Researcher: The target is an ArsR family transcriptional regulator from Bacillota: MWRNIGGVSVKKTLAITKALADENRLRIIMMVKDREACVCQIVEVIGNAPSTVSKHLSILKAAGLLDSYKQGRWIYYHRPARPSTAVEMALNFVFDSLKDSEVIAQDRLVGKVVCEQDPEELTKWQRER

The starting antibody Fv, numbered sequentially along each chain, is: VH: QVQLQHSGGGLEQPGGSLRISCAASGFTLSKSIVSWVRQAPGKGLQWVSTITNRGGTKHYADSVRGRFTVSRDTSKNMVYLQMNSLRVEDTALYYCVKALVYDLFWGQGTLVTVSS VL: DIQMTQSPATLSVSPGETVTLSCRASQSLDGGAAWYRHKAGQAPMILVSGYSNRASGAPARFSGSGYGTEFTLTITSLQSEDFAVYYCLQYGDTYLTFGQGTKVEVK

Predicted starting complex, target first:
Amino acid sequence: MWRNIGGVSVKKTLAITKALADENRLRIIMMVKDREACVCQIVEVIGNAPSTVSKHLSILKAAGLLDSYKQGRWIYYHRPARPSTAVEMALNFVFDSLKDSEVIAQDRLVGKVVCEQDPEELTKWQRER
Amino acid sequence: QVQLQHSGGGLEQPGGSLRISCAASGFTLSKSIVSWVRQAPGKGLQWVSTITNRGGTKHYADSVRGRFTVSRDTSKNMVYLQMNSLRVEDTALYYCVKALVYDLFWGQGTLVTVSS
Amino acid sequence: DIQMTQSPATLSVSPGETVTLSCRASQSLDGGAAWYRHKAGQAPMILVSGYSNRASGAPARFSGSGYGTEFTLTITSLQSEDFAVYYCLQYGDTYLTFGQGTKVEVK
Repeated sequence: MWRNIGGVSVKKTLAITKALADENRLRIIMMVKDREACVCQIVEVIGNAPSTVSKHLSILKAAGLLDSYKQGRWIYYHRPARPSTAVEMALNFVFDSLKDSEVIAQDRLVGKVVCEQDPEELTKWQRER
Repeated sequence: QVQLQHSGGGLEQPGGSLRISCAASGFTLSKSIVSWVRQAPGKGLQWVSTITNRGGTKHYADSVRGRFTVSRDTSKNMVYLQMNSLRVEDTALYYCVKALVYDLFWGQGTLVTVSS
Repeated sequence: DIQMTQSPATLSVSPGETVTLSCRASQSLDGGAAWYRHKAGQAPMILVSGYSNRASGAPARFSGSGYGTEFTLTITSLQSEDFAVYYCLQYGDTYLTFGQGTKVEVK
């Protein structure tokens, strides 16, 4: 009956919990809850180097906690449209647990400015400062 | 390079209407956040209105909501501020301002005078 | 709307002095705060963003500190071009809010 329960295994569940065990990855999850973002936008909000942000995104995507699509030369990350039951429960836990966090409120304020910017202009600005 | 050229200022009576405009060059208006900011004589800077890049969502300061309308014409790379039901306290130098993260790019401003 | 209150309204000082300008916001701004210098007839110049990040091109004598609802701009060794009006401001995704300004004038 509950063999292959939603495709969840101990290994897949472990990947989810390991992916959640990082402050910056939790911040990224919250950042893309209601919007999509590219690496340059996430870099500006989170403050890590682009390579570090890309590694976080790879870990989160491999765990199914976010998806991406390509538009031109830019890759946009967003919450999964069709998460597994385990991923959905994990995302809801993060969303509910962090909804009143001051760090997330700070990230949201910066994100309001940054995620409205054209990635091409933002990238130039980041290099020139 | 970003440039913002103003036009349309002038003298109007209370209750009148005026449209001011801002021609943008050096950037694509549909991908940008543009705000109107004003400075009354002897006063500080006051935010008036913003039009965003996504869907052109419009926002207004409480003091002008319902009287002013911000709009844009992306084919002409122009931003407009339609000012209706003008009041004496609307007298100011009006700037259009492009925001790039925390950097603001300002035009030279256009003077609007409202007096009887 | 967020209210931004600056103090003092006017500051009379001599060149070479060190001054501190203050700003209080009605709500926490968390990275959305900045300081601008505005000289008559010129566009405002950004000095500090994110409370303490000196803007590219801003002279080293400008520094910011603080967070949340209270923050400051410090100008060490005032130069002649520093006699101007200074604004604190906050950014949002939809609007800008300015303090009323602090006029720094020569004594």

Where is the site?

Modeller: It centres on the target's mostly helical stretch from Q106 to W125, with R35, E36, E44, Y69, Q71 and Y76 nearby. The starting antibody has no reliable pose. All structures and outcomes here are model predictions, so experiments could show something different.

Researcher: Does heavy-chain N53R/R54V/L100F give the target a stronger partner than the start?

Modeller: No, a weaker one is predicted. Positions 53 and 54 are in CDR-H2, and 100 is in CDR-H3. Neither version docks convincingly, so contacts cannot explain it.

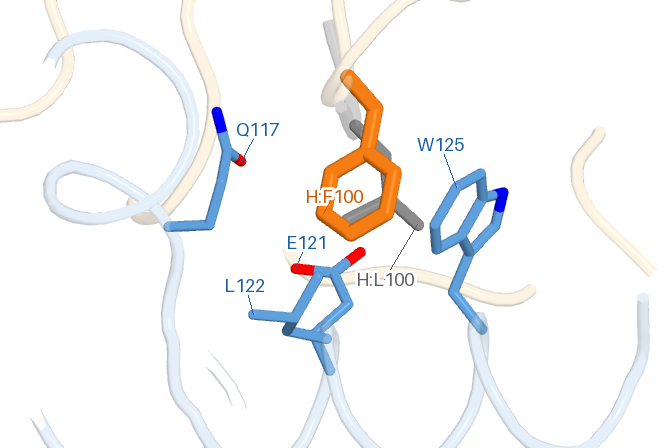
Heavy-chain L100F with target Q117, E121, L122 and W125, showing the old side chain in gray, the new in orange and target residues in blue. These views use one predicted model apiece and draw its polar contacts as dashes; some don't hold up in repeat predictions, and the text doesn't count them.

Researcher: Does light-chain N53T, in CDR-L2, enhance affinity?

Modeller: No, predicted affinity is comparable. One small polar residue replaces another, and the pose stays uncertain.

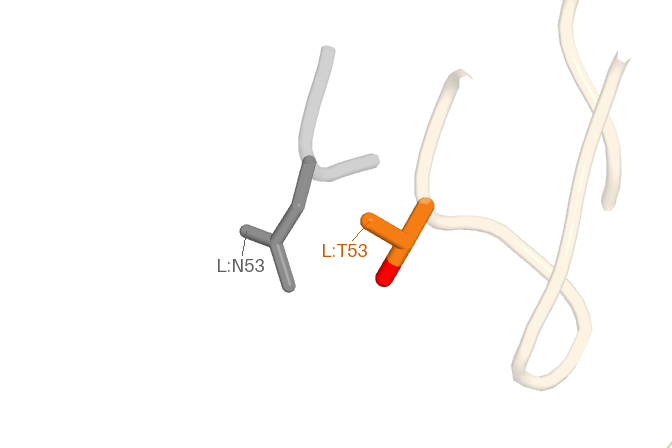
Light-chain N53T, with no target residue close enough to draw.

Researcher: Evaluate light-chain D93Y, in CDR-L3: better binder, worse or equivalent?

Modeller: Worse, as modelled. An acid becomes an aromatic ring, but there is no dependable pose to interpret.

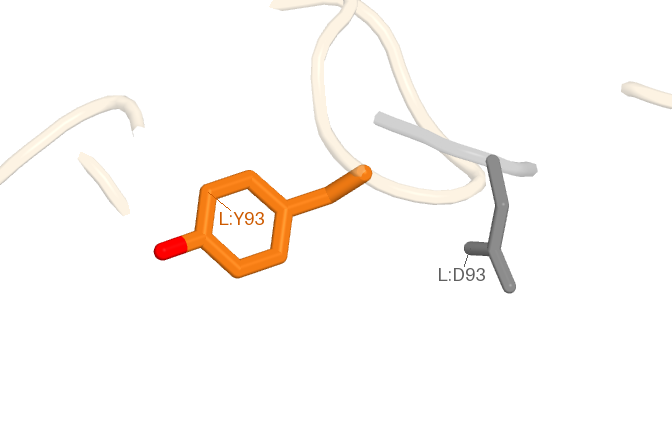
Light-chain D93Y, the old binder overlaid on the new pose, with no target residue close enough to draw.

Researcher: How does heavy-chain I33Y/A99W with light-chain D93E rank?

Modeller: Below the start in predicted binding. It enlarges side chains in CDR-H1, CDR-H3 and CDR-L3 without settling the pose, and no single substitution can be blamed.

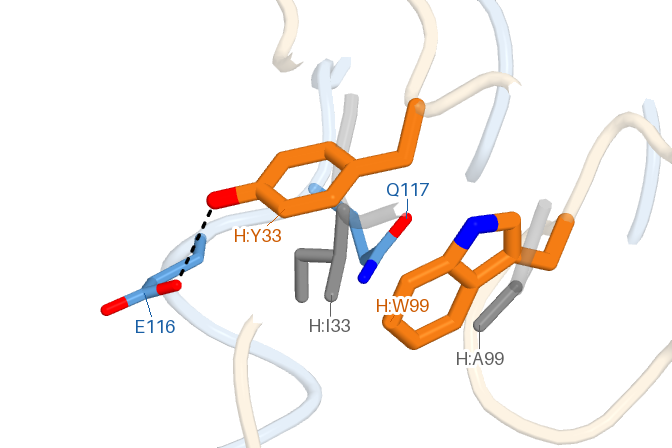
Heavy-chain I33Y/A99W with target E116 and Q117.

Researcher: Good or bad for binding: light-chain D30A, in CDR-L1?

Modeller: Good, by prediction. A credible pose appears, with the alanine against target L109 and V110. Burying an aspartate's charge on that hydrophobic patch would be costly, which plausibly explains why a methyl group suits it. This becomes the running best.

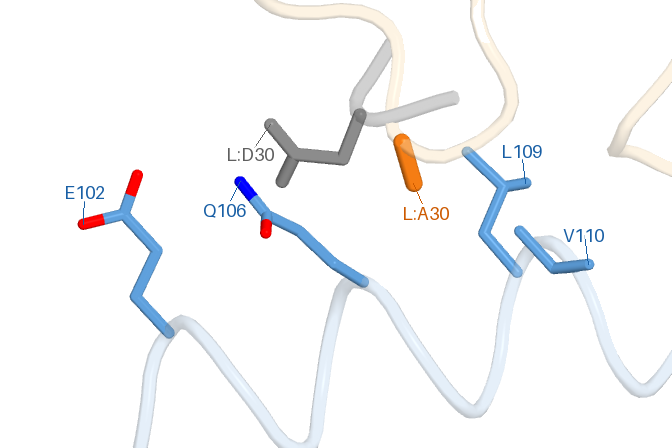
Light-chain D30A with target E102, Q106, L109 and V110.

Researcher: Does heavy-chain L100W/D103F with light-chain Q90L make a stronger partner?

Modeller: No, a far weaker one is expected. In CDR-H3, L100 rests on target E121 and W125, and D103 grazes W125; Q90, in CDR-L3, makes no lasting contact. After substitution the pose is unreliable. The larger rings may crowd W125, but the effects cannot be separated.

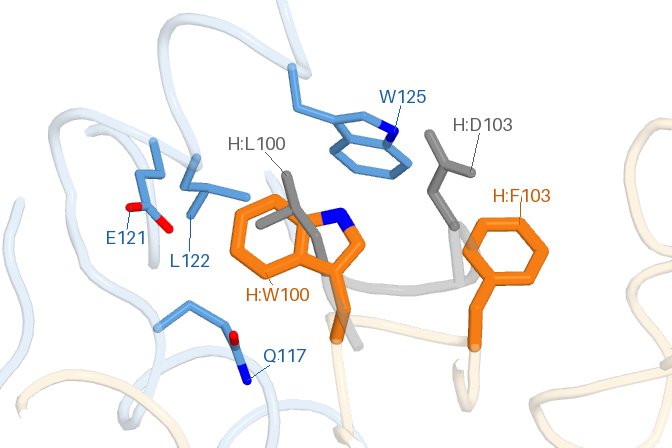
Heavy-chain L100W/D103F with target Q117, E121, L122 and W125.

Researcher: Is affinity enhanced by light-chain L29V?

Modeller: No, it is computed to be comparable. This CDR-L1 residue goes from no consistent contact to brushing target L109, apparently too little to matter. Leucine stays.

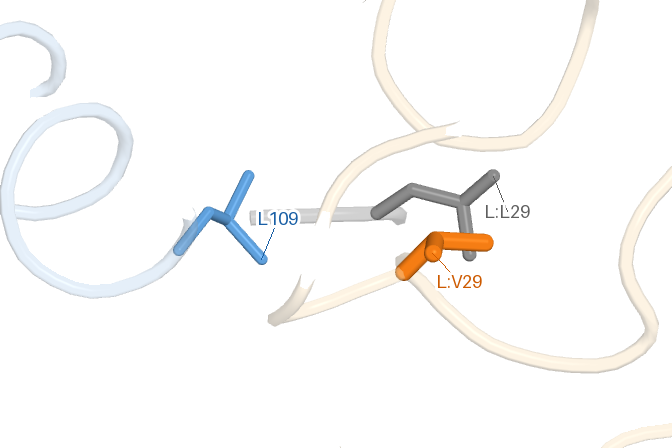
Light-chain L29V with target L109, the old binder overlaid on the new pose.

Researcher: Is heavy-chain V101Y a better, worse or equivalent binder?

Modeller: A worse one, the predictions say. The CDR-H3 valine sits against target W125, while with tyrosine the pose becomes uncertain. The space may suit only a compact side chain.

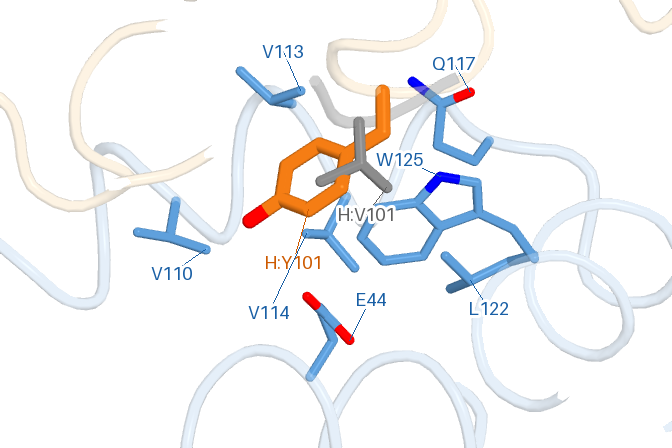
Heavy-chain V101Y with target E44, V114, Q117, L122 and W125.

Researcher: Where does heavy-chain L100F with light-chain G32L/G92D rank against the running best?

Modeller: Far above it in predicted binding. Heavy-chain F100 keeps the leucine's contacts with target E121 and W125 and adds Q117 and L122. In CDR-L1, where glycine made no stable contact, L32 covers the target's hydrophobic L109, V110 and V113. In CDR-L3, G92 only skims L109 and V113, whereas D92 forms a salt bridge with target K112 as light-chain D93 loses its own.

Heavy-chain K31 also pairs with target D118, heavy-chain V101 meets E44, and light-chain A30 gains a backbone hydrogen bond to K112. This step cannot apportion the credit, and all three substitutions carry forward.

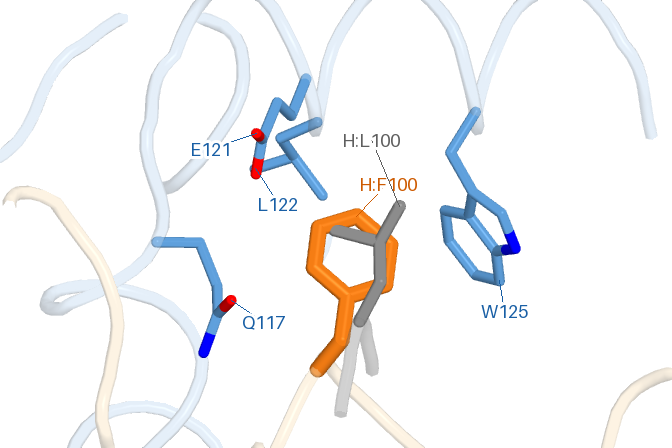
Heavy-chain L100F with target Q117, E121, L122 and W125.

Researcher: Is heavy-chain N53R alone good or bad for binding?

Modeller: Bad, by a large predicted margin. Arginine still lies against target E116 and bonds to it through its own backbone, but the asparagine's hydrogen bond to the E116 backbone goes. Heavy-chain R54 also loses its salt bridge with target E36. Even on an acidic surface, a short, well-placed amide seems worth more than extra positive charge.

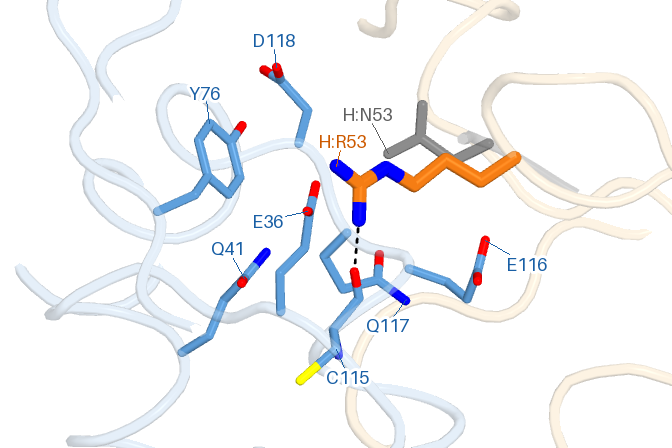
Heavy-chain N53R with target E36, Y76, E116, Q117 and D118.

Researcher: Would heavy-chain A99I, in CDR-H3, give a stronger partner?

Modeller: Yes, a stronger one is predicted, and it becomes the running best. Both residues make the same backbone hydrogen bond to target Q117. Light-chain A30 gains packing against L109 but loses its bond to K112, while heavy-chain K31 loses its D118 salt bridge and heavy-chain N53 its packing against E116. These contacts do not explain the gain; perhaps the branched side chain steadies the loop.

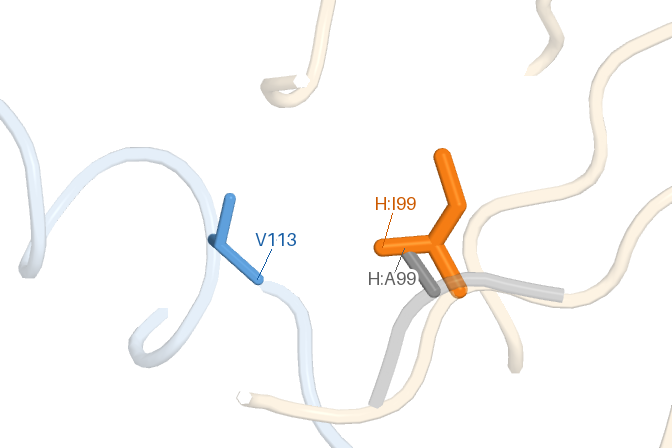
Heavy-chain A99I with target V113.

Researcher: Does heavy-chain V101L show enhanced affinity?

Modeller: No, modelled affinity is diminished. Valine touches target Q117 and W125; leucine keeps W125 but trades Q117 for E44 and L122. As with tyrosine, a larger side chain seems to fit less well, so valine stays.

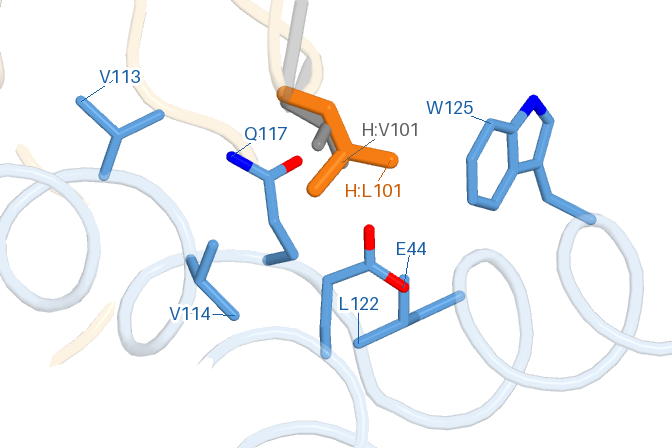
Heavy-chain V101L with target E44, Q117, L122 and W125.

Researcher: Evaluate heavy-chain N53R/V101L with light-chain G31Y.

Modeller: A far worse binder, as computed. R53 reaches target Q117 and forms a salt bridge with D118, but again lacks the bond to the E116 backbone. L101 adds V114 and L122 to the valine's contacts, and CDR-L1 position 31 has no persistent contact either way. Heavy-chain Y102 gains a hydrogen bond to E44, and light-chain A30 meets Q106. Both heavy-chain substitutions fare poorly alone, so they probably outweigh these additions; the tyrosine's part is unknown.

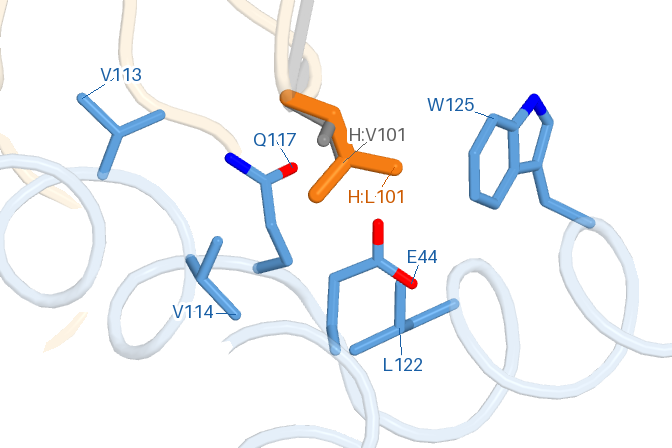
Heavy-chain V101L with target E44, V114, Q117, L122 and W125.

Researcher: How should light-chain S28F, in CDR-L1, be ranked?

Modeller: Level with the running best in predicted binding. Serine just reaches target L109, while phenylalanine lies on Q106 and L109. Packing at this edge apparently adds little, and serine stays.

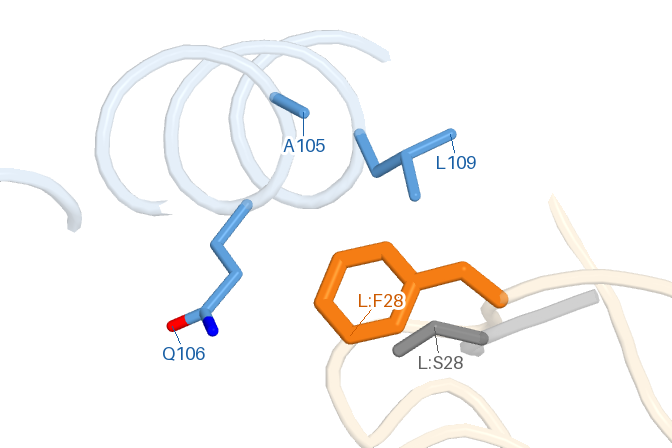
Light-chain S28F with target A105, Q106 and L109.

Researcher: Good or bad for binding: heavy-chain F100L?

Modeller: Neither, by prediction, so phenylalanine stays. Leucine keeps target E121 and W125 but gives up Q117 and L122. Heavy-chain Y102 and D103 gain packing and a hydrogen bond, respectively, with W125, while heavy-chain R54 loses its bond to Q71. This suggests the earlier large gain owes more to light-chain G32L/G92D than to the ring.

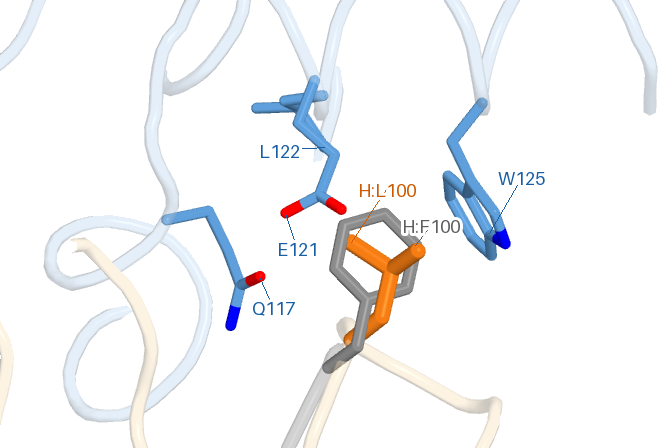
Heavy-chain F100L with target Q117, E121, L122 and W125.

Researcher: Which design is best overall?

Modeller: The one with heavy-chain A99I/L100F and light-chain D30A/G32L/G92D, which has a confident pose and is predicted to bind far better than the start: VH: QVQLQHSGGGLEQPGGSLRISCAASGFTLSKSIVSWVRQAPGKGLQWVSTITNRGGTKHYADSVRGRFTVSRDTSKNMVYLQMNSLRVEDTALYYCVKIFVYDLFWGQGTLVTVSS VL: DIQMTQSPATLSVSPGETVTLSCRASQSLAGLAAWYRHKAGQAPMILVSGYSNRASGAPARFSGSGYGTEFTLTITSLQSEDFAVYYCLQYDDTYLTFGQGTKVEVK

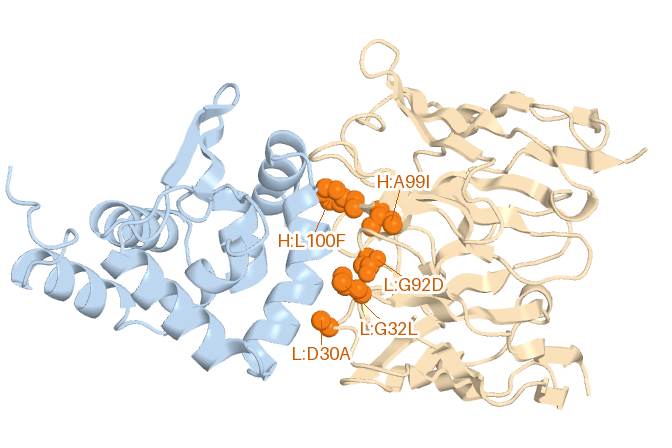
The final complex, target pale blue and binder pale orange, with side chains that differ from the start as orange spheres.

Researcher: What does this target want from a binder?

Modeller: The predictions favor nonpolar CDR-L1 residues on the target's L109 and V113: alanine at light-chain 30 and, probably, leucine at 32. Light-chain D92 arrives with that leucine but has no notable final contact; light-chain D93 pairs with target R35 and touches K112, though it sits near the like-charged E116.

Around target Q117 and W125, they favor isoleucine at heavy-chain 99, phenylalanine or leucine at 100, and compact valine at 101, with heavy-chain K98 pairing with E121. Around target E116, they favor heavy-chain N53's hydrogen bonds, supported by heavy-chain I33's packing and by R54, which bridges to E36 and bonds to Y69 and Q71.

They disfavor aspartate at light-chain 30, arginine at heavy-chain 53, and leucine or tyrosine at heavy-chain 101. Touching more of the target does not by itself improve predicted binding.